A binder for this site on Prp, the ribosomal processing cysteine protease of Spirochaeta thermophila, faced a mixed chemical problem. Charged arginines and glutamates lay beside greasy leucines, while glycines left stretches of backbone exposed. Covering such a surface means burying nonpolar atoms without stranding polar groups that had been content in water.

The target sequence: MIRVLLEVQEGVLRTLEVEGHATRRGSLSIPCAGVSILARTAARLLEERLGGLLEGEASEEGSLWIRIPFVATDREWLEGVTAFLKKGFEDLAREYPEDIDYREE

The starting binder, a 125-residue nanobody: QVQLQESGGGLVQAGGSLRLSCAASGRIDSKYDMGWFRKAPGKEREFVAAIRGIDGRLYYADSVKGRFAFSRDNAKNTVYLQMNSLKPEDTAVYYCVAKESRYDSDSFTIGKLYWGQGTQVTVSS

Here is the predicted structure of the unmutated complex.
Amino acid sequence: MIRVLLEVQEGVLRTLEVEGHATRRGSLSIPCAGVSILARTAARLLEERLGGLLEGEASEEGSLWIRIPFVATDREWLEGVTAFLKKGFEDLAREYPEDIDYREE
Amino acid sequence: QVQLQESGGGLVQAGGSLRLSCAASGRIDSKYDMGWFRKAPGKEREFVAAIRGIDGRLYYADSVKGRFAFSRDNAKNTVYLQMNSLKPEDTAVYYCVAKESRYDSDSFTIGKLYWGQGTQVTVSS
């Protein structure tokens, strides 16, 4: 079971947490690959926009958390990114309900 | 791991200028993205300015663009935030931050932010 938590405040992402299946060496499952690409793309996109000032950590077991320690001044853009991530994780959890547990707070 | 120390805060009248400094304990060239955040009472911490370590690209929050200038002195391992045309709304504790901008090939490319202790900037009307 892959657990995905998004913390969203006033339409803007504050925290993304991913726990569960490792994505290190070896084969990736389709649910793991989907979660991984969404989370990695979010981190890279935000880093590019903000100069890489995302807080976060990835473990050897495949756990990940990222945190935005500020209210972004590009609010509309960040709201769009947030909406995209919500939809992506919702769709993955709907398609793989036995593999992905998605929660928004 | 890097340690950061801010200085240069103080009290200034609206329209005035201040220059914040942030000294790093080690080399802050292409390995680190550097930035400034601020926290006002009753508000969440907000992004102000950043430099991308690998290519030197500068980013500014819309609220400070044209008024604030970020610069880096690699010889002194120090970054600066020149704040001009200050407004009461700029009143906050200003924090220097650093993050190693390397890519982890085995997982997500995310590093921890290192925060300074903060320096108070107060802009009187």

Residues are numbered sequentially along each chain, not by an antibody scheme. Every structure here was predicted, and every binding outcome was inferred from those models without measurement. Each round made substitutions in the parent, the best design up to that point.

## Round 1: a CDR3 lysine

K99M replaced a binder lysine that rested against target G52 and hydrogen-bonded to the backbone of target L54. Predicted binding was sharply reduced, and the model could not place the variant reliably. Methionine has similar reach but no amino group, so the lysine's polar tip probably helped anchor the binder.

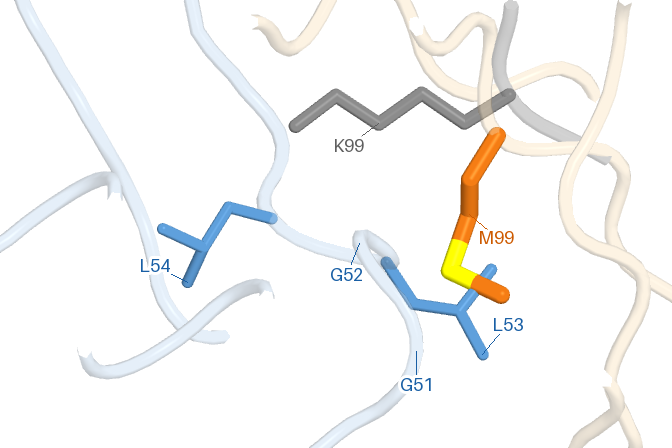
K99M near target G52 and L54, with the variant laid onto the parent's pose and, as in all close-ups, the old side chain gray, the new one orange and the target blue. Throughout, dashed lines are the polar contacts of just the one model drawn; the discussion ignores those that don't recur across predictions.

## Round 2: the end of CDR3

L113Y put an aromatic ring in place of a binder leucine that leaned on target E55. The variant scored below the parent, with no dependable pose. Tyrosine may have been too bulky or rigid here, but there were no contacts to check that against.

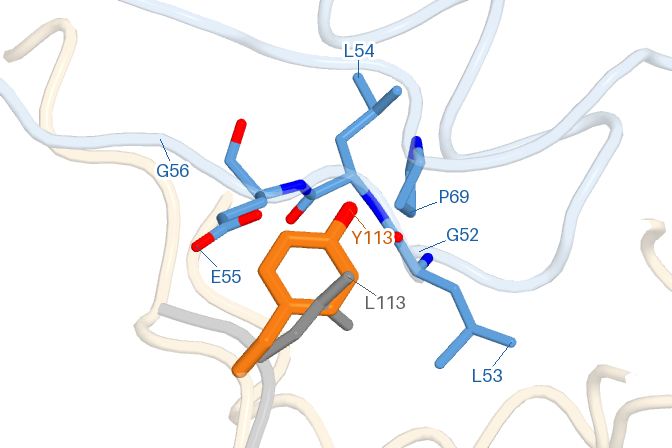
L113Y near target L53, E55 and P69, with the variant laid onto the parent's pose.

## Round 3: all three CDRs

G35L, R57L and L113I came together. Binder G35 in CDR1 and R57 in CDR2 had no consistent target contacts, while L113 met target E55. The combination was expected to hurt badly. Its placement was uncertain, and no single substitution could be blamed.

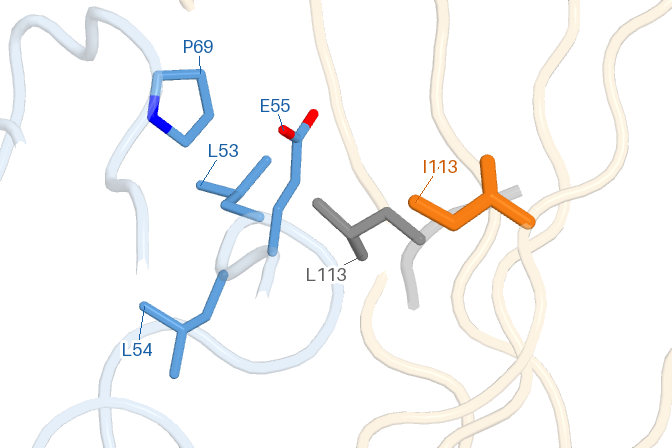
L113I near target L53, L54, E55 and P69.

## Round 4: the middle of CDR3

D106T, F108V and I110S altered one stretch of the binder. D106 had no regular partner, F108 lay against target R40 and A58, and I110 against target A43 and G56. Predicted binding was essentially unchanged, so the parent stayed.

The binder shifted. T106 made a backbone hydrogen bond with target R40, V108 found target A43 and L64, and S110 only brushed the target's G56 to A58 strand. Binder D33 and K99 lost some contacts around target G52, so gains and losses may have cancelled.

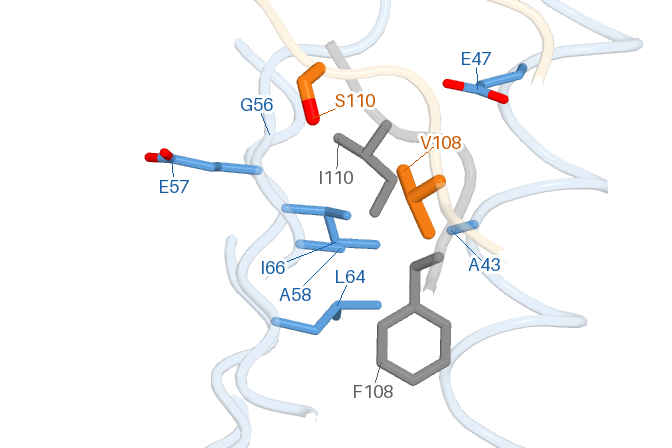
F108V and I110S near target A43, G56, A58 and L64.

## Round 5: a CDR2 alanine

A50I enlarged a binder side chain that touched target L53. It scored below the parent and yielded no trustworthy pose. Isoleucine next to leucine is a reasonable chemical match, but there may have been too little room for a branched side chain.

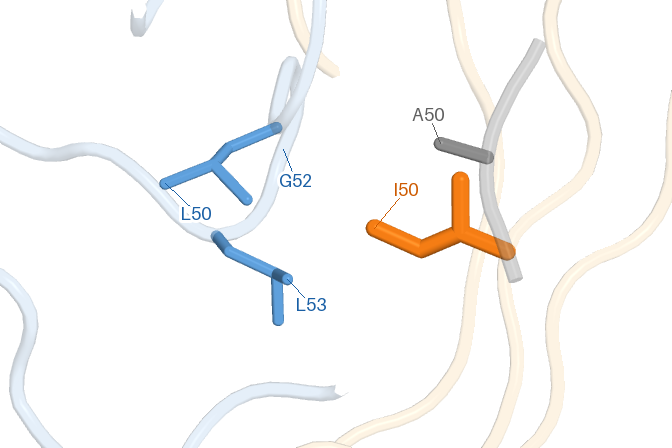
A50I near target L50, G52 and L53.

## Round 6: the ring at 108

F108W widened the binder ring that lay against target R40 and A58. Predicted binding was improved, and this variant became the parent.

W108 kept target R40 and reached A39 and L64. The broader indole probably covered more of this nonpolar patch, including the arginine's hydrocarbon stem. The gain came despite binder D33 losing its hydrogen bond to target G52 and binder K99 losing its packing there.

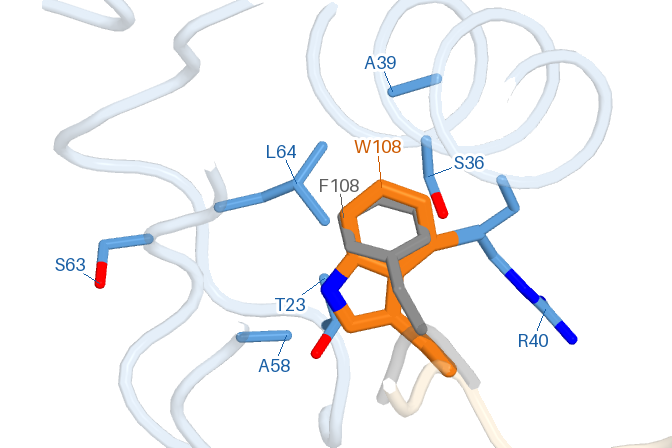
F108W near target A39, R40, A58 and L64.

## Round 7: positions 33 and 107

D33N removed a charge from a CDR1 residue touching target G51 and G52, and S107W enlarged a CDR3 serine that only grazed target R40. The pair scored above the parent and was carried forward.

N33 sat against target G52 and hydrogen-bonded to its backbone. W107 spread across target I37, R40 and R44, although binder W108 gave up A39 and L64, and binder K99 lost a hydrogen bond to G52. A neutral amide suits exposed backbone, and an indole suits arginine, so either substitution could have supplied the gain.

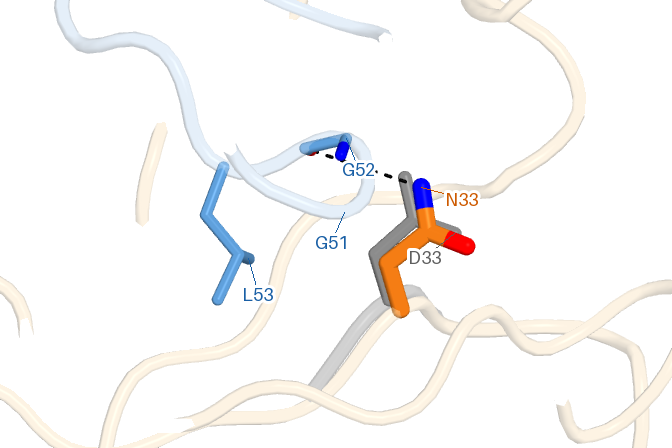
D33N near target G51, G52 and L53.

## Round 8: the two tryptophans

W107S and W108S removed both binder indoles. W107 had covered target I37, R40 and R44, while W108 had touched R40 and shared a backbone hydrogen bond with it. The variant scored about level with the parent, which was retained.

S107 had no lasting contact and S108 merely skimmed target E47. However, new backbone-to-backbone hydrogen bonds joined binder F47 to target F70, and binder G111 and K112 to target G56. These may have compensated for the lost packing.

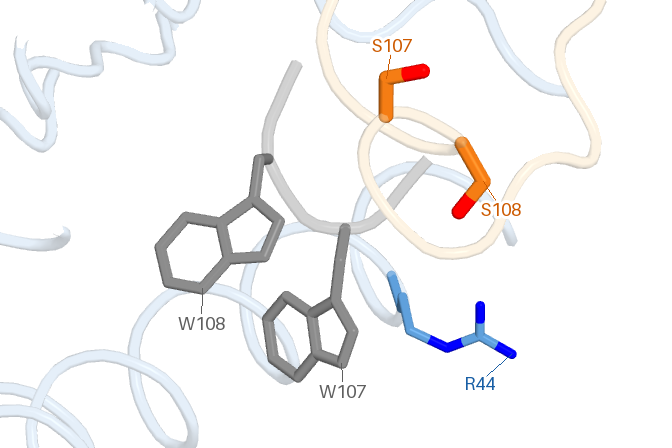
W107S and W108S near target R44, with the old binder laid onto the new pose.

## Round 9: positions 33 and 97

N33G removed the binder amide bonded to target G52, and V97S made a polar residue of a binder valine at the fringe of target L53. Predicted binding fell steeply, and no convincing pose emerged. Losing the hydrogen bond, the nonpolar cover or both could have been responsible.

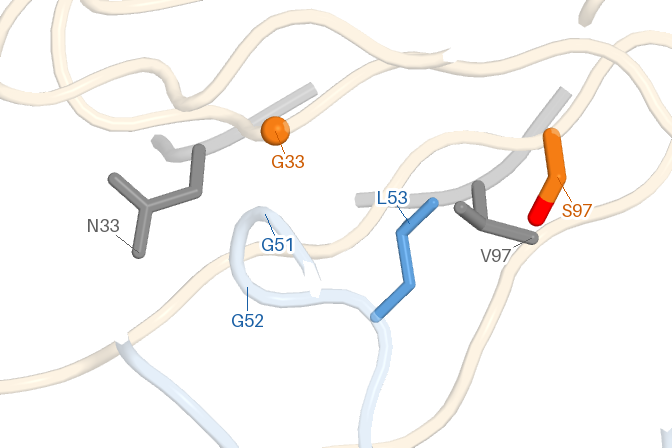
N33G and V97S near target G51, G52 and L53.

## Round 10: three arginines

S105R, I110R and L113R added positive charge to CDR3. Binder S105 had lightly touched target R44, I110 had lain across target G56, E57, A58 and L64, and L113 had met target L53 and E55. Together they were expected to hurt.

In a shifted pose, R113 formed a salt bridge with target E55 but no longer touched L53. R105 and R110 found no stable partners, and binder W107 traded target I37 for A43. The new charge pair apparently did not repay the lost nonpolar packing.

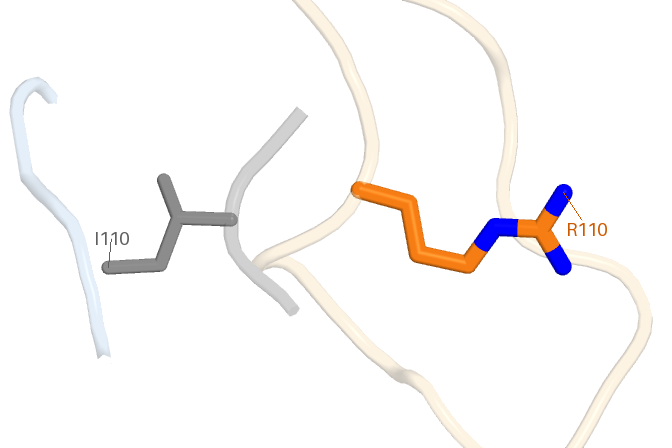
I110R, with the old binder laid onto the new pose and no target residue close enough to draw.

## Round 11: a glycine and two aspartates

G35L was combined with D104E and D106R. All three binder residues had made only glancing contacts: G35 with target L53, D104 with target R44 and G52, and D106 with R44. The variant scored far below the parent and could not be placed with confidence. Crowding at 35 or repulsion between R106 and target R44 were possible causes, neither tested alone.

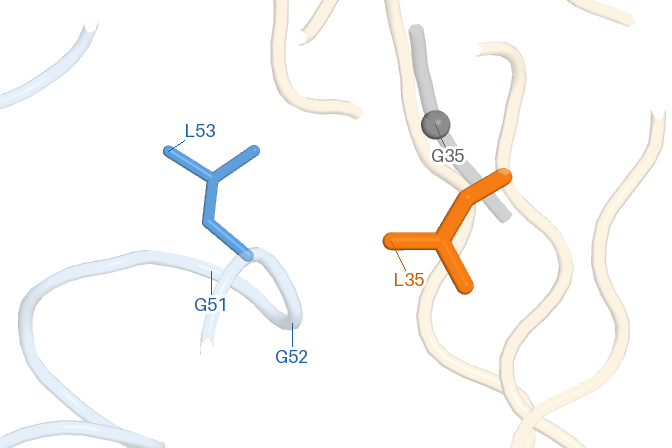
G35L near target G51, G52 and L53.

## Round 12: a CDR1 tyrosine

Y32W enlarged a binder aromatic that had no persistent target contact. Predicted binding was unchanged, and the parent stood. The tryptophan made no steady contact either, suggesting that extra surface offered little where it did not reach the target.

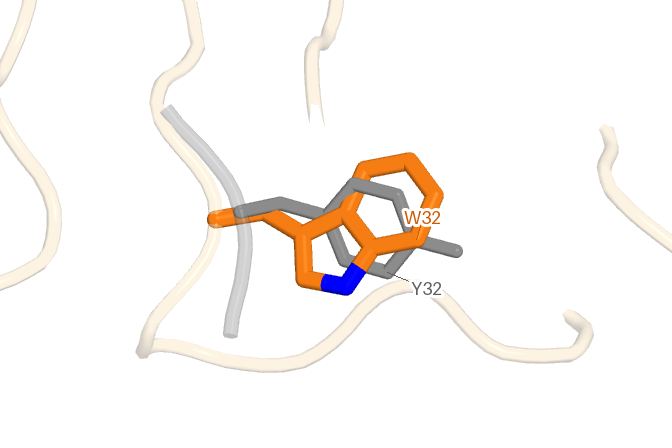
Y32W, with no target residue close enough to draw.

## Round 13: positions 33, 104 and 107

N33Y, D104E and W107Y came next. Binder N33 had bonded to target G52, D104 had grazed target R44 and G52, and W107 had spanned target I37, R40 and R44. Predicted binding was greatly reduced.

Y33 touched target G51 and G52 without the hydrogen bond, E104 had no steady partner, and Y107 retained only R40. Binder K99 gained a bond to G52 but left target L53. Thinner contacts at these positions probably outweighed gains elsewhere, such as binder Y59 reaching target E48.

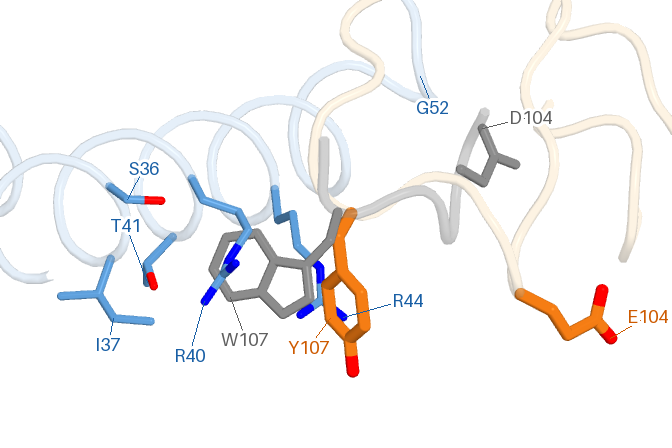
W107Y and D104E near target I37, R40, R44 and G52.

## Round 14: positions 99 and 113

K99S was paired with L113F. By now binder K99 formed a salt bridge with target E47, lay against L53 and bonded to the L54 backbone, while binder L113 touched target L53 and E55. This design scored well below the parent.

S99 managed only a hydrogen bond to the target's G52 backbone. F113 contacted target L53, L54, E55 and P69, and binder R52 and S101 took up E47. Given round 1, losing the lysine was the likelier cause, though the ring could have contributed, as tyrosine had also scored lower at 113.

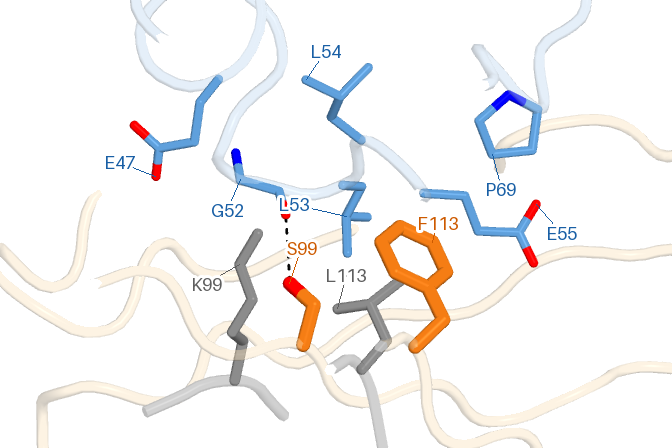
L113F and K99S near target E47, L53, L54, E55 and P69.

## Round 15: positions 32, 106 and 107

Y32W, D106S and W107S were tried together. Binder Y32 had no regular partner, D106 had skimmed target R44, and W107 had covered target I37, R40 and R44. Predicted binding was reduced.

W32 and S106 made no steady contacts, and S107 only brushed R40. Binder W108 gained contacts with target V18 and H21. Lost packing at 107 may have mattered here because the compensating backbone bonds of round 8 did not appear.

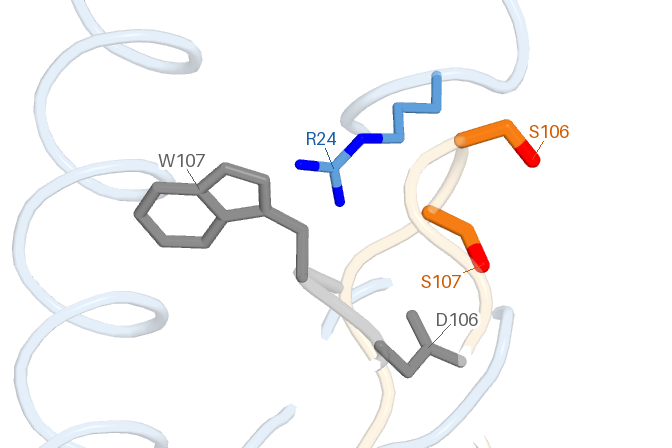
W107S and D106S near target R24, with the old binder laid onto the new pose.

## Round 16: positions 35 and 108

G35V added a side chain to the binder glycine bordering target L53, and W108Y shrank the binder ring that met target R40. The pair was expected to hurt severely and gave no reliable pose. Position 108 had accepted even valine and serine in other combinations, whereas every variant enlarging G35 had scored far lower. That pointed to crowding at 35 without proving it.

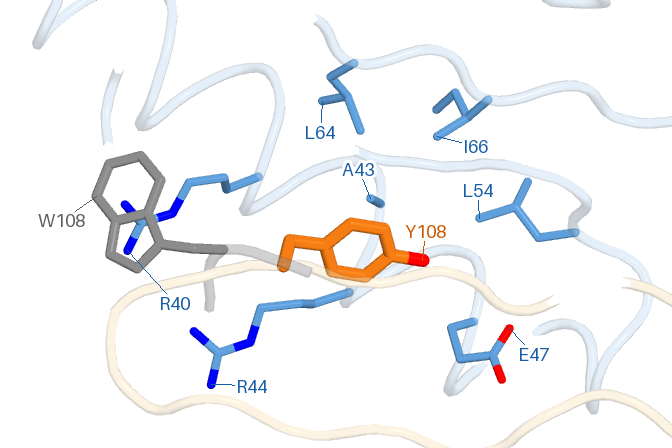
W108Y near target R40, A43, R44 and L64.

## Round 17: positions 50, 102 and 109

A50P, R102L and T109V spanned CDR2 and CDR3. Binder A50 had touched target L53, R102 had no consistent partner, and T109 had grazed target R40 and A58. Predicted binding was improved, and all three were kept.

The pose shifted, leaving P50 lightly touching target R49, L50, G51 and L53, and L102 and V109 without steady contacts. Binder F47 gained packing against L53 and a backbone-to-backbone hydrogen bond with target F70. Binder N33 lost its bond to target G52, and binder R45 its salt bridge with target E55. Proline, more compact than isoleucine, may have helped reseat the binder, but the new side chains' contacts did not explain the gain.

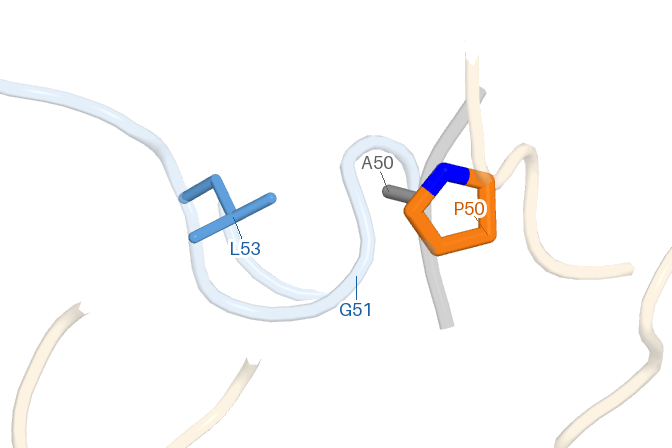
A50P near target G51 and L53, with the old binder laid onto the new pose.

## What the predictions favored

The best design came from round 17 and carried D33N, A50P, R102L, S107W, F108W and T109V. It scored far above the start, with a moderately confident predicted interface.

Its sequence: QVQLQESGGGLVQAGGSLRLSCAASGRIDSKYNMGWFRKAPGKEREFVAPIRGIDGRLYYADSVKGRFAFSRDNAKNTVYLQMNSLKPEDTAVYYCVAKESLYDSDWWVIGKLYWGQGTQVTVSS

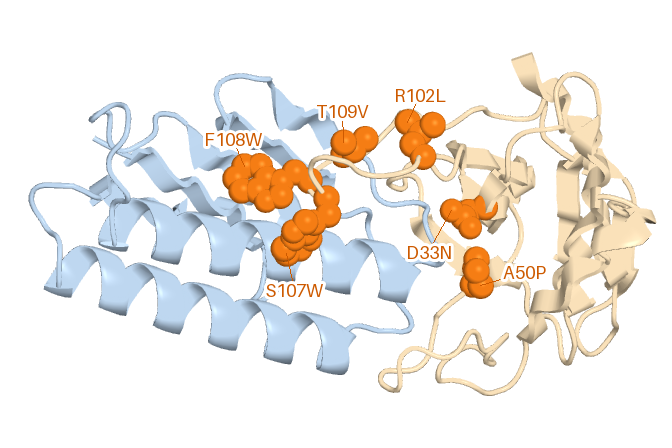
The final complex, with the target pale blue, the binder pale orange and side chains that differ from the start as orange spheres.

The predictions favored nonpolar cover around target L53, supplied by binder F47, V97, L113 and the stem of K99. Lysine suited position 99 particularly well, since it also paired with target E47 and bonded to the L54 backbone. The framework extended the interface: binder F37 and F47 met target P69, F47 paired with the F70 backbone, and binder E44 formed a salt bridge with target R14. In CDR2, binder I51 and R52 engaged target R49.

Near target R40, the models favored broad aromatics at binder 107 and 108. Only W108 was shown to help on its own, and both could be lost when backbone bonds formed elsewhere. Small polar asparagine at binder 33 and nonpolar isoleucine at 110 fitted the target's exposed glycines.

The changes to avoid, on the evidence of single substitutions, were methionine at binder 99, tyrosine at 113 and isoleucine at 50. Less certainly, because they were tested only in combinations, the predictions argued against enlarging binder G35, putting glycine or tyrosine at 33, and trading CDR3's nonpolar contacts for arginines.